# A minibinder against translation initiation factor IF-3

This site on translation initiation factor IF-3, from the Parcubacteria group, poses a mixed chemical problem. A binder has to cover nonpolar side chains, satisfy exposed backbone groups and accommodate the charged residues around them. All structures and binding outcomes here come from computational prediction, not measurement.

Target sequence: MHKRYRINEYIRITPIRVVDENGENLGVIETAEALKTARERGLDLIEISPTANPPVCKIMDFGKFKYEREKGDRERGRGKKKEPELKELRIGFTTGKGDLARTAEKAKEFLERGDKVRISMRLRGREKAHGSLAMEKFKEFLEYIPIVHRLESPPKRFPQGISTVIVKE

Starting binder, 72 residues: SNNDPEAMDEEDLIRMLMREIAAKIRRKKAAGDPAEEALIREMERKFRMVKRYFRNGDFDNAFRLLQELVAQ

Modelled complex:
């Protein structure tokens, strides 16, 4: 699910449909021409719809975005550019080691971005009778997450399972 | 994840497009063209949905709406 979009000289397809930095449609033009236009304006060209025919590209300021991401993650302006979001990740009572590792990496990625993560374990049928073991497995998963984090609240048992919210320390 | 100078990941691209669209809406509102009032309201509705999708991690739907807004 981690898609990437080509920029500038790494856009190999030509011709392309281009929308400029002001939202104006420049039509279908040669990629080299689009690159020249972006460079003359001190901007970048990015492929935003690679599956369209022809692909759609946008002229925009990639350098400004990179700069703002590095600085704005703290506190830029009153309407902070990134607000913490609540992401949800689920594990099962019998979730395999490989799937646990992948889920733990996703938790790390969300936490590194400053998001909160709700971790939940759904208990079904007879699993509900194993609440102590389920809680033990849940806490082991939290320790497995490869980033320093803190719990907003202790793991809590609900009829459907166990849940907590974690944040980056 | 890593930002490679050859490519931009989807979340970063969505953030950039969201900034661009917010600025575009502000410019259209500042222009004050009465003929565009309905379009601006539609763009604002779509942008609120983009923000909701992005907040929920639904990058596919957020990106799809952003592509529509880029074209407007």
């Amino acid at each position: 699910m981690h898609k990437r979009y080509r920029i500038n000289e790494y856009i190999r397809i030509t011709p392309i449909r281009v929308v400029d930095e002001n939202g104006e449609n420049l039509g279908v033009i040669e990629t080299a021409e689009a690159l020249k236009t972006a460079r003359e304006r001190g901007l970048d060209l990015i492929e935003i719809s690679p599956t369209a025919n022809p692909p759609v590209c946008k002229i925009m300021d990639f350098g400004k975005f990179k700069y703002e991401r590095e600085k704005g993650d703290r506190e830029r302006g009153r309407g902070k550019k990134k607000e913490p979001e609540l992401k949800e990740l689920r594990i099962g009572f019998t979730t395999g080691k490989g799937d646990l590792a992948r889920t733990a990496e996703k938790a790390k990625e969300f936490l590194e971005r400053g998001d909160k993560v709700r971790i939940s374990m759904r208990l079904r049928g007879r699993e509900k009778a194993h609440g102590s073991l389920a809680m033990e497995k849940f806490k082991e998963f939290l320790e497995y997450i490869p980033i320093v984090h803190r719990l907003e609240s202790p793991p809590k048992r609900f009829p459907q399972g166990i849940s907590t919210v974690i944040v980056k320390e | 994840s890593n930002n490679d100078p050859e490519a931009m990941d989807e979340e970063d691209l969505i953030r950039m497009l969201m900034r661009e669209i917010a600025a575009k809406i502000r410019r259209k509102k500042a222009a004050g063209d009465p003929a565009e009032e309905a379009l601006i309201r539609e763009m604002e509705r779509k942008f609120r949905m983009v923000k909701r999708y992005f907040r929920n991690g639904d990058f596919d739907n957020a990106f799809r709406l952003l592509q529509e807004l880029v074209a407007q």

Each mutant is made from the incumbent, the best design so far, and compared with it.

## The N-terminal loop and the start of helix 1

The E10I mutant is predicted to bind less strongly than the incumbent. In helix 1, binder Glu10 pairs its backbone with target Lys3, hydrogen-bonds to Tyr5 and rests against both. The mutant cannot be placed reliably, but loss of the polar side chain is a plausible cause.

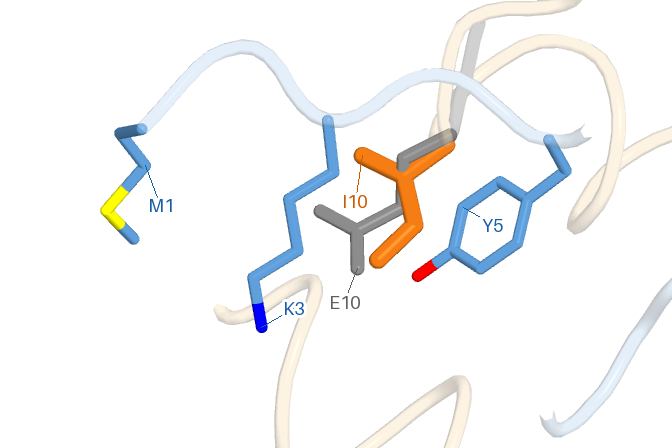
E10I laid onto the earlier pose, with the old side chain gray, the new one orange and target Met1, Lys3 and Tyr5 blue. Only one of the repeated predictions is pictured each time, with dashes for its possible hydrogen bonds; some don't hold up in repeat predictions, and the text doesn't count them.

Introduced into the incumbent, E6H produces no net change in predicted binding. Binder Glu6, in the loop, forms a backbone hydrogen bond with target Ile7 and lies against Tyr10. Histidine keeps both contacts and adds a hydrogen bond to Tyr10 as the pose shifts, without evident benefit.

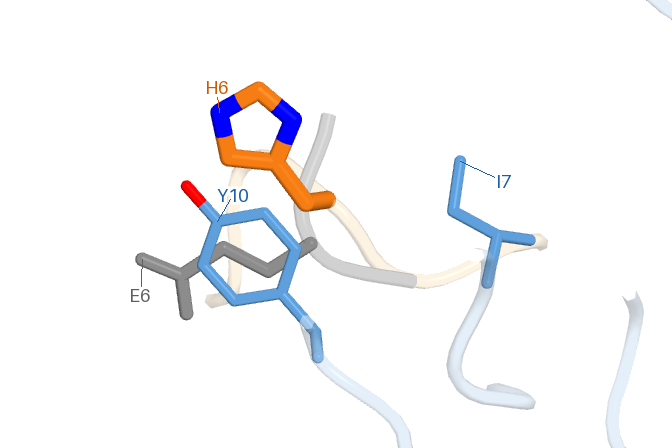
E6H beside target Ile7 and Tyr10.

E6K has a neutral influence on modelled binding. The pose shifts again, but lysine retains the contacts with target Ile7 and Tyr10. Tolerance of a reversed charge suggests that the backbone matters more here than the side chain.

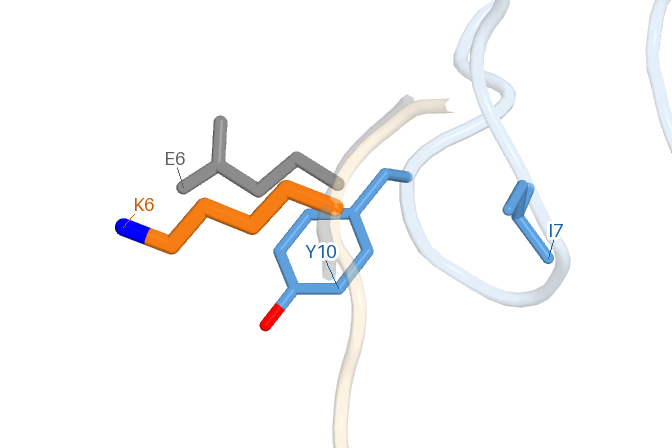
E6K with target Ile7 and Tyr10.

## Helix 2 and the periphery

The R55Q mutant is expected to bind about as strongly as the incumbent. Binder Arg55, in helix 2, only grazes target Leu86 and Lys87, and glutamine makes no lasting contact. There appears to be little to lose.

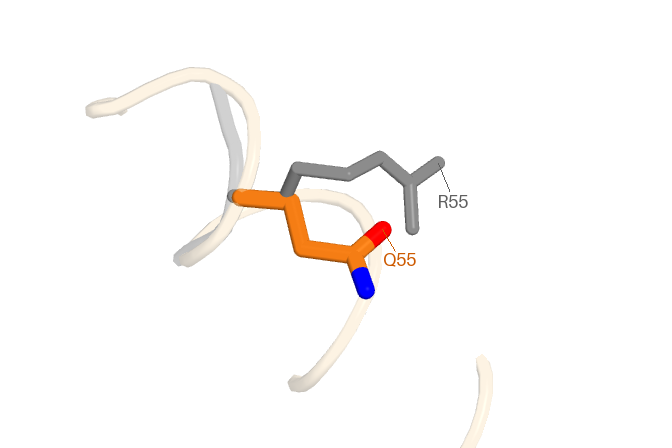
R55Q, with the old binder laid onto the new pose and no target residue near enough to draw.

Together, P5L/R55S produce no net change in computed binding. In the binder's loop, Pro5 brushes target Ile7 and Tyr10, whereas leucine settles against Phe62. Binder Ser55 has no stable partner, and binder Val70 loses contact with target Lys58. These differences may cancel or simply be minor.

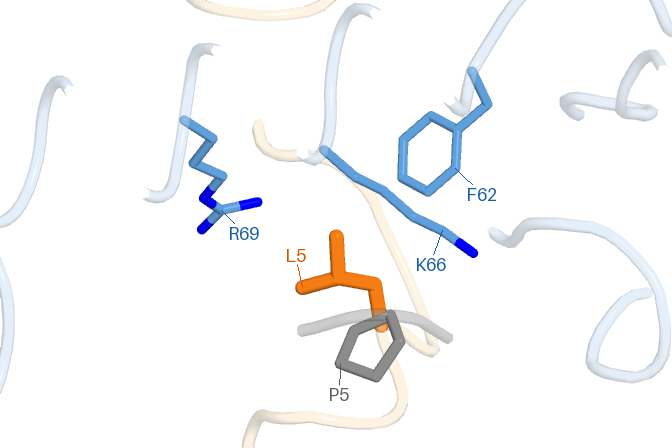
P5L near target Phe62, Lys66 and Arg69, with the old binder laid onto the new pose.

## The binder's strand and the face of helix 1

E6D/L13F disfavors predicted binding. Binder Leu13 sits among target Tyr5, Ile46 and Ile48, and the mutant has no dependable pose. Phenylalanine may be too bulky for that space, although the shorter acid at position 6 could also contribute.

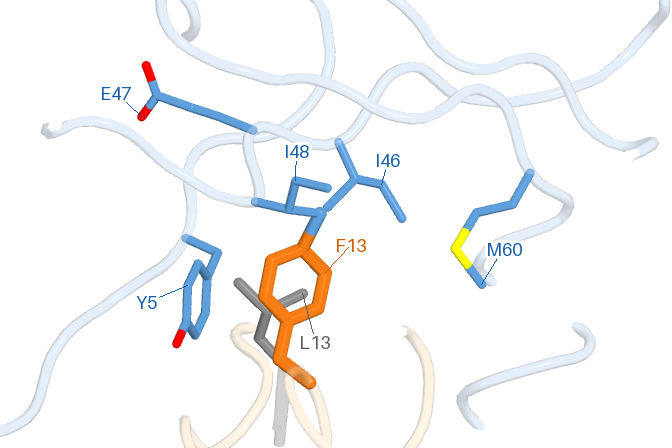
L13F among target Tyr5, Ile46, Glu47, Ile48 and Met60.

The E10V/R55K mutant is predicted to bind less strongly than the incumbent, and its placement is uncertain. Valine cannot reproduce glutamate's polar chemistry beside target Lys3 and Tyr5. Since binder position 55 tolerates other changes, E10V is the likelier cause.

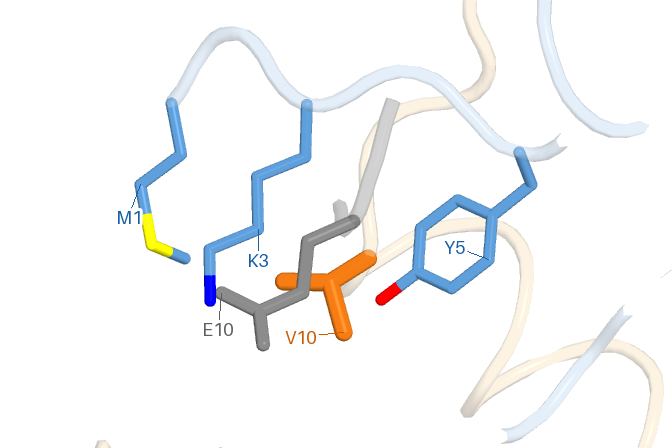
E10V beside target Met1, Lys3 and Tyr5.

Introduced into the incumbent, L17I produces a loss in modelled binding. Binder Leu17 lies against target Lys58 and Met60, while the mutant yields no trustworthy pose. Isoleucine is similarly nonpolar but branches nearer the backbone, so shape probably matters.

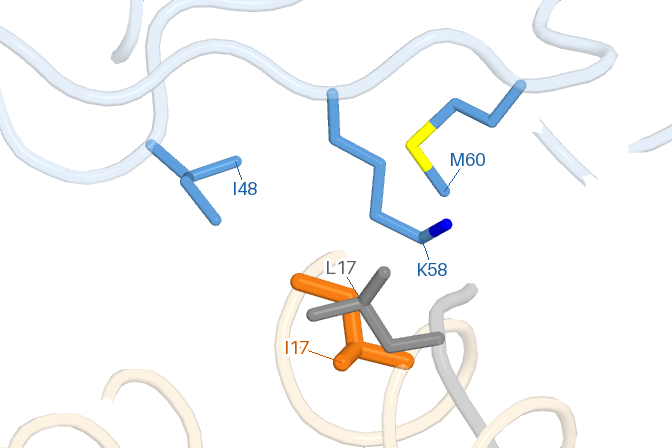
L17I with target Ile48, Lys58 and Met60.

D9N, within the binder's strand, disfavors predicted binding. Asp9 only skims target His2, Lys3 and Arg4, and the mutant has no clear pose, so direct contacts do not explain the loss. Longer-range attraction to this basic stretch is one possibility.

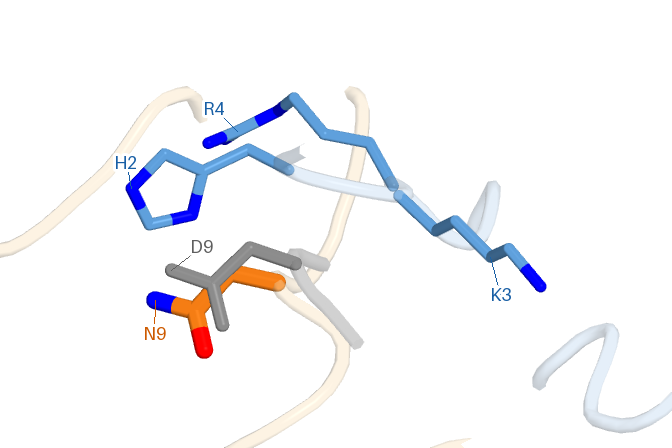
D9N beside target His2, Lys3 and Arg4.

The M8V/E20A mutant is predicted to bind far more strongly and replaces the starting design as incumbent. In the strand, binder Val8 keeps methionine's backbone bond to target Tyr5 and its packing with Ile46 and Phe62, while exchanging Phe65 for Ile7. In helix 1, binder Glu20 rests on target Met60, which alanine scarcely reaches.

Elsewhere, binder Arg19 gains contact with target Phe65, and binder Arg27 hydrogen-bonds to the backbone of target Asn22. Valine's preference for strands may help, as may a shorter side chain at position 20, but neither change is tested alone.

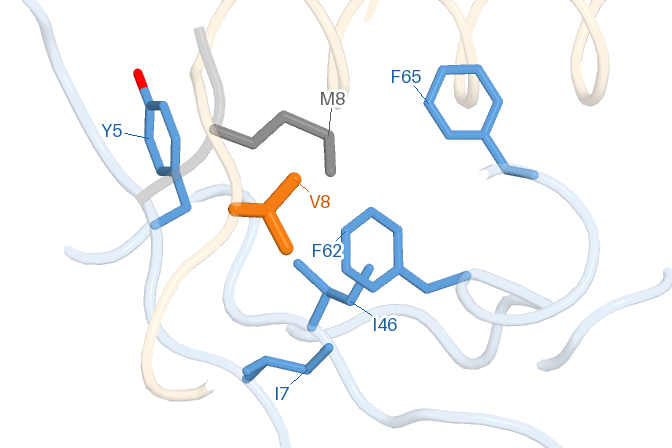
M8V among target Tyr5, Ile7, Ile46, Phe62 and Phe65.

Introduced into this incumbent, E10D produces a large loss in predicted binding and leaves no reliable pose. Aspartate keeps the charge but is one methylene shorter. The fit against target Lys3 and Tyr5 therefore seems to need glutamate's reach as well as its polarity.

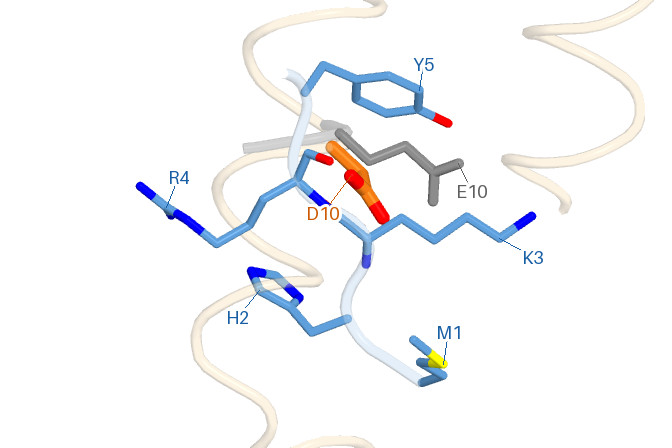
E10D laid onto the earlier pose, beside target Met1 through Tyr5.

A7Y, within the binder's strand, favors modelled binding and is carried forward. Ala7 touches target Arg4 and Tyr5 and makes a backbone hydrogen bond to Arg4. Tyrosine lacks that bond but extends the packing to Arg6, and its broad ring plausibly suits the flanking arginines. The gain comes despite binder Asp4 now lying near the like charge of target Glu9.

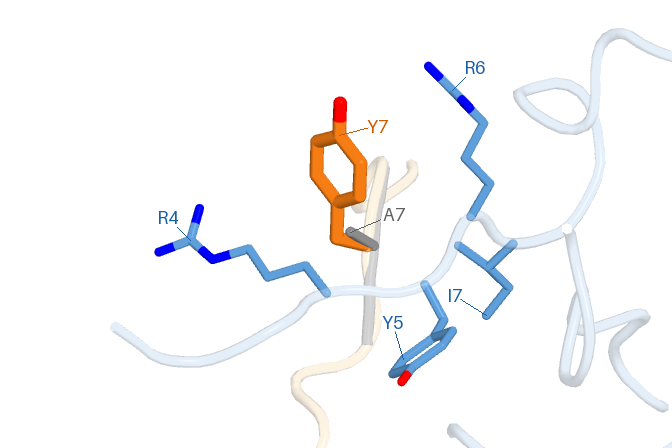
A7Y with target Arg4, Tyr5, Arg6 and Ile7, the old binder laid onto the new pose.

The A20D mutant is expected to bind about as strongly as the incumbent, so alanine stays. Binder Ala20 hardly reaches target Lys58, whereas aspartate meets it in a salt bridge. The cost of stripping water from the charges may offset their attraction.

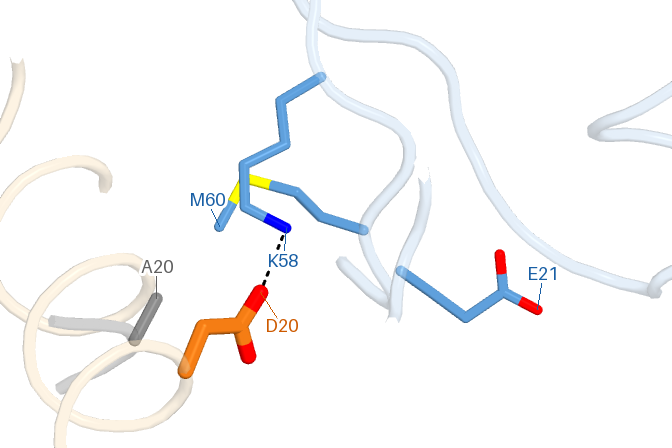
A20D near target Glu21, Lys58 and Met60.

Together, D9I/R26H produce a large loss in computed binding, with no credible pose. Binder Asp9 lightly touches target Lys3 and Arg4, while Arg26 in the binder's helix 1 has no persistent contact. The result agrees with D9N in suggesting a role for the acid, though R26H may share responsibility.

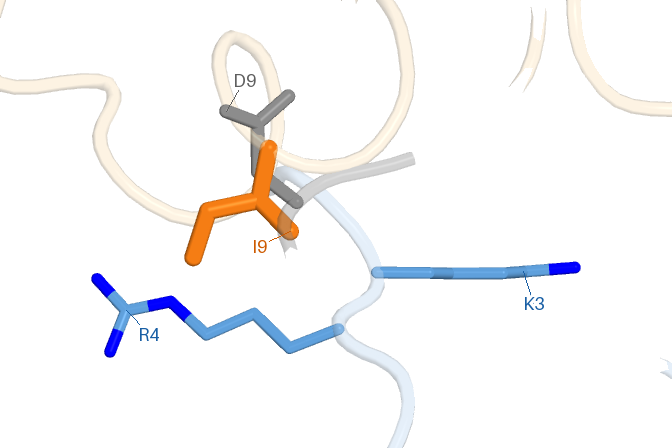
D9I laid onto the earlier pose, beside target Lys3 and Arg4.

## Helix 3 and the wider binding face

A71L, at the end of helix 3, favors predicted binding and joins the incumbent. Binder Ala71 has no consistent contact, while leucine reaches target Val56. The longer side chain probably extends the interface over the target's sheet.

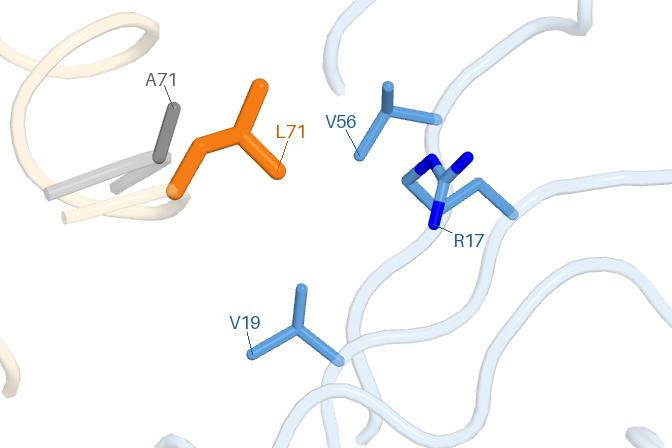
A71L with target Arg17, Val19 and Val56.

The E6H/A20D mutant is predicted to bind about as strongly as the incumbent and is not kept. Binder His6 preserves the contacts with target Ile7 and Tyr10, and Asp20 again pairs with target Lys58. Binder Asp4 leaves target Glu9 for a salt bridge with Arg4. Binder Val8 gains packing with target Tyr5, while binder Pro5 loses its contact with target Phe62. Better-looking charge pairing again brings no clear advantage.

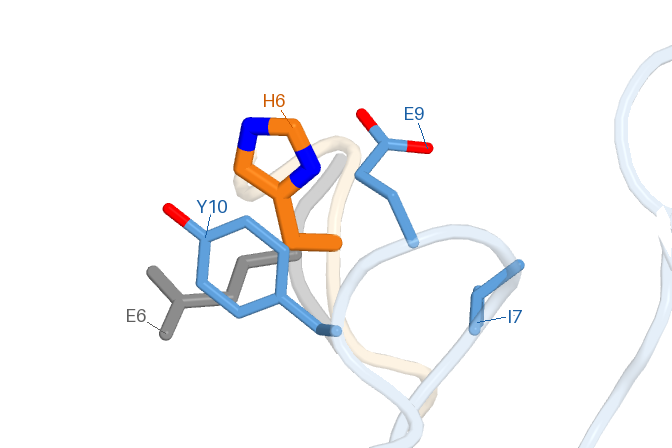
E6H near target Ile7, Glu9 and Tyr10, with the old binder laid onto the new pose.

Introduced into the incumbent, F63V/L71Q produces no net change in modelled binding and is not retained. In helix 3, binder Phe63 covers target Tyr5 and Ile48, while valine only grazes Tyr5. Binder Gln71 merely brushes target Arg17 and Val56. Target Ile46 switches partners from binder Leu13 to Met16, and binder Gln67 trades its hydrogen bond to target Ser49 for packing. The contacts do not explain why the thinner packing is tolerated, which cautions against treating Leu71 as essential.

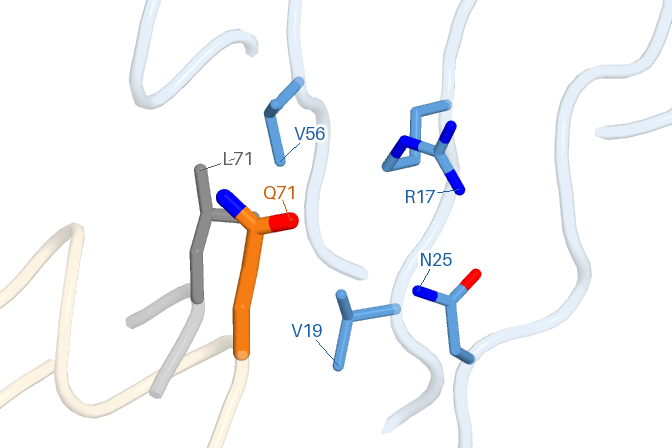
L71Q with target Arg17, Val19, Asn25 and Val56.

L13D/K24H, within helix 1, strongly disfavors predicted binding, and no convincing pose emerges. Binder Leu13 nestles against target Tyr5, Ile46 and Ile48, whereas binder Lys24 only skims target Gly23. A carboxylate on that nonpolar patch is the likelier problem, although the changes are not separated.

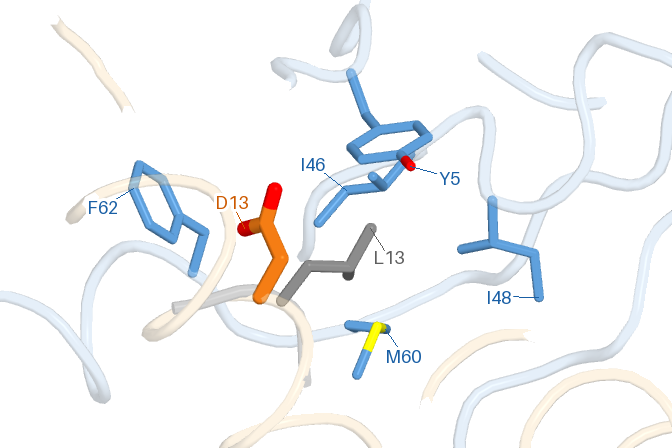
L13D laid onto the earlier pose, among target Tyr5, Ile46, Ile48, Met60 and Phe62.

## The whole interface

The best design carries A7Y/M8V/E20A/A71L and is predicted to bind far more strongly than the start.

Final sequence: SNNDPEYVDEEDLIRMLMRAIAAKIRRKKAAGDPAEEALIREMERKFRMVKRYFRNGDFDNAFRLLQELVLQ

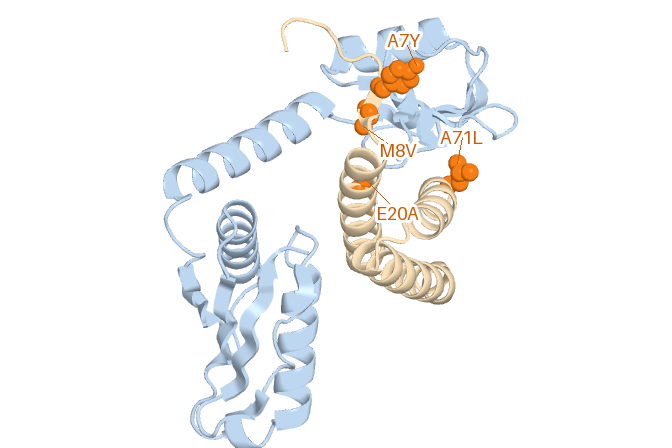
The final complex, with the target pale blue, the binder pale orange and side chains that differ from the start as orange spheres.

The predictions favor a binder whose positions 6, 8 and 10 pair backbones with target Ile7, Tyr5 and Lys3, respectively. Along this stretch they prefer tyrosine at 7, aspartate at 9 and glutamate at 10. Valine at 8 is favored in combination with alanine at 20, where aspartate serves about equally.

In helix 1, they favor leucines at 13 and 17, which join binder Met16 in covering the patch around target Ile46, Ile48 and Met60. In helix 3, leucine outranks alanine at 71, though glutamine is tolerated alongside valine at 63. Binder positions 5, 6 and 55 appear more permissive.

The predictions argue against shortening Glu10 or making it nonpolar, removing the acid at 9, branching near the backbone at 17 and, probably, adding bulk or charge at 13. An extra salt bridge or hydrogen bond at the rim is not enough reason to expect stronger binding.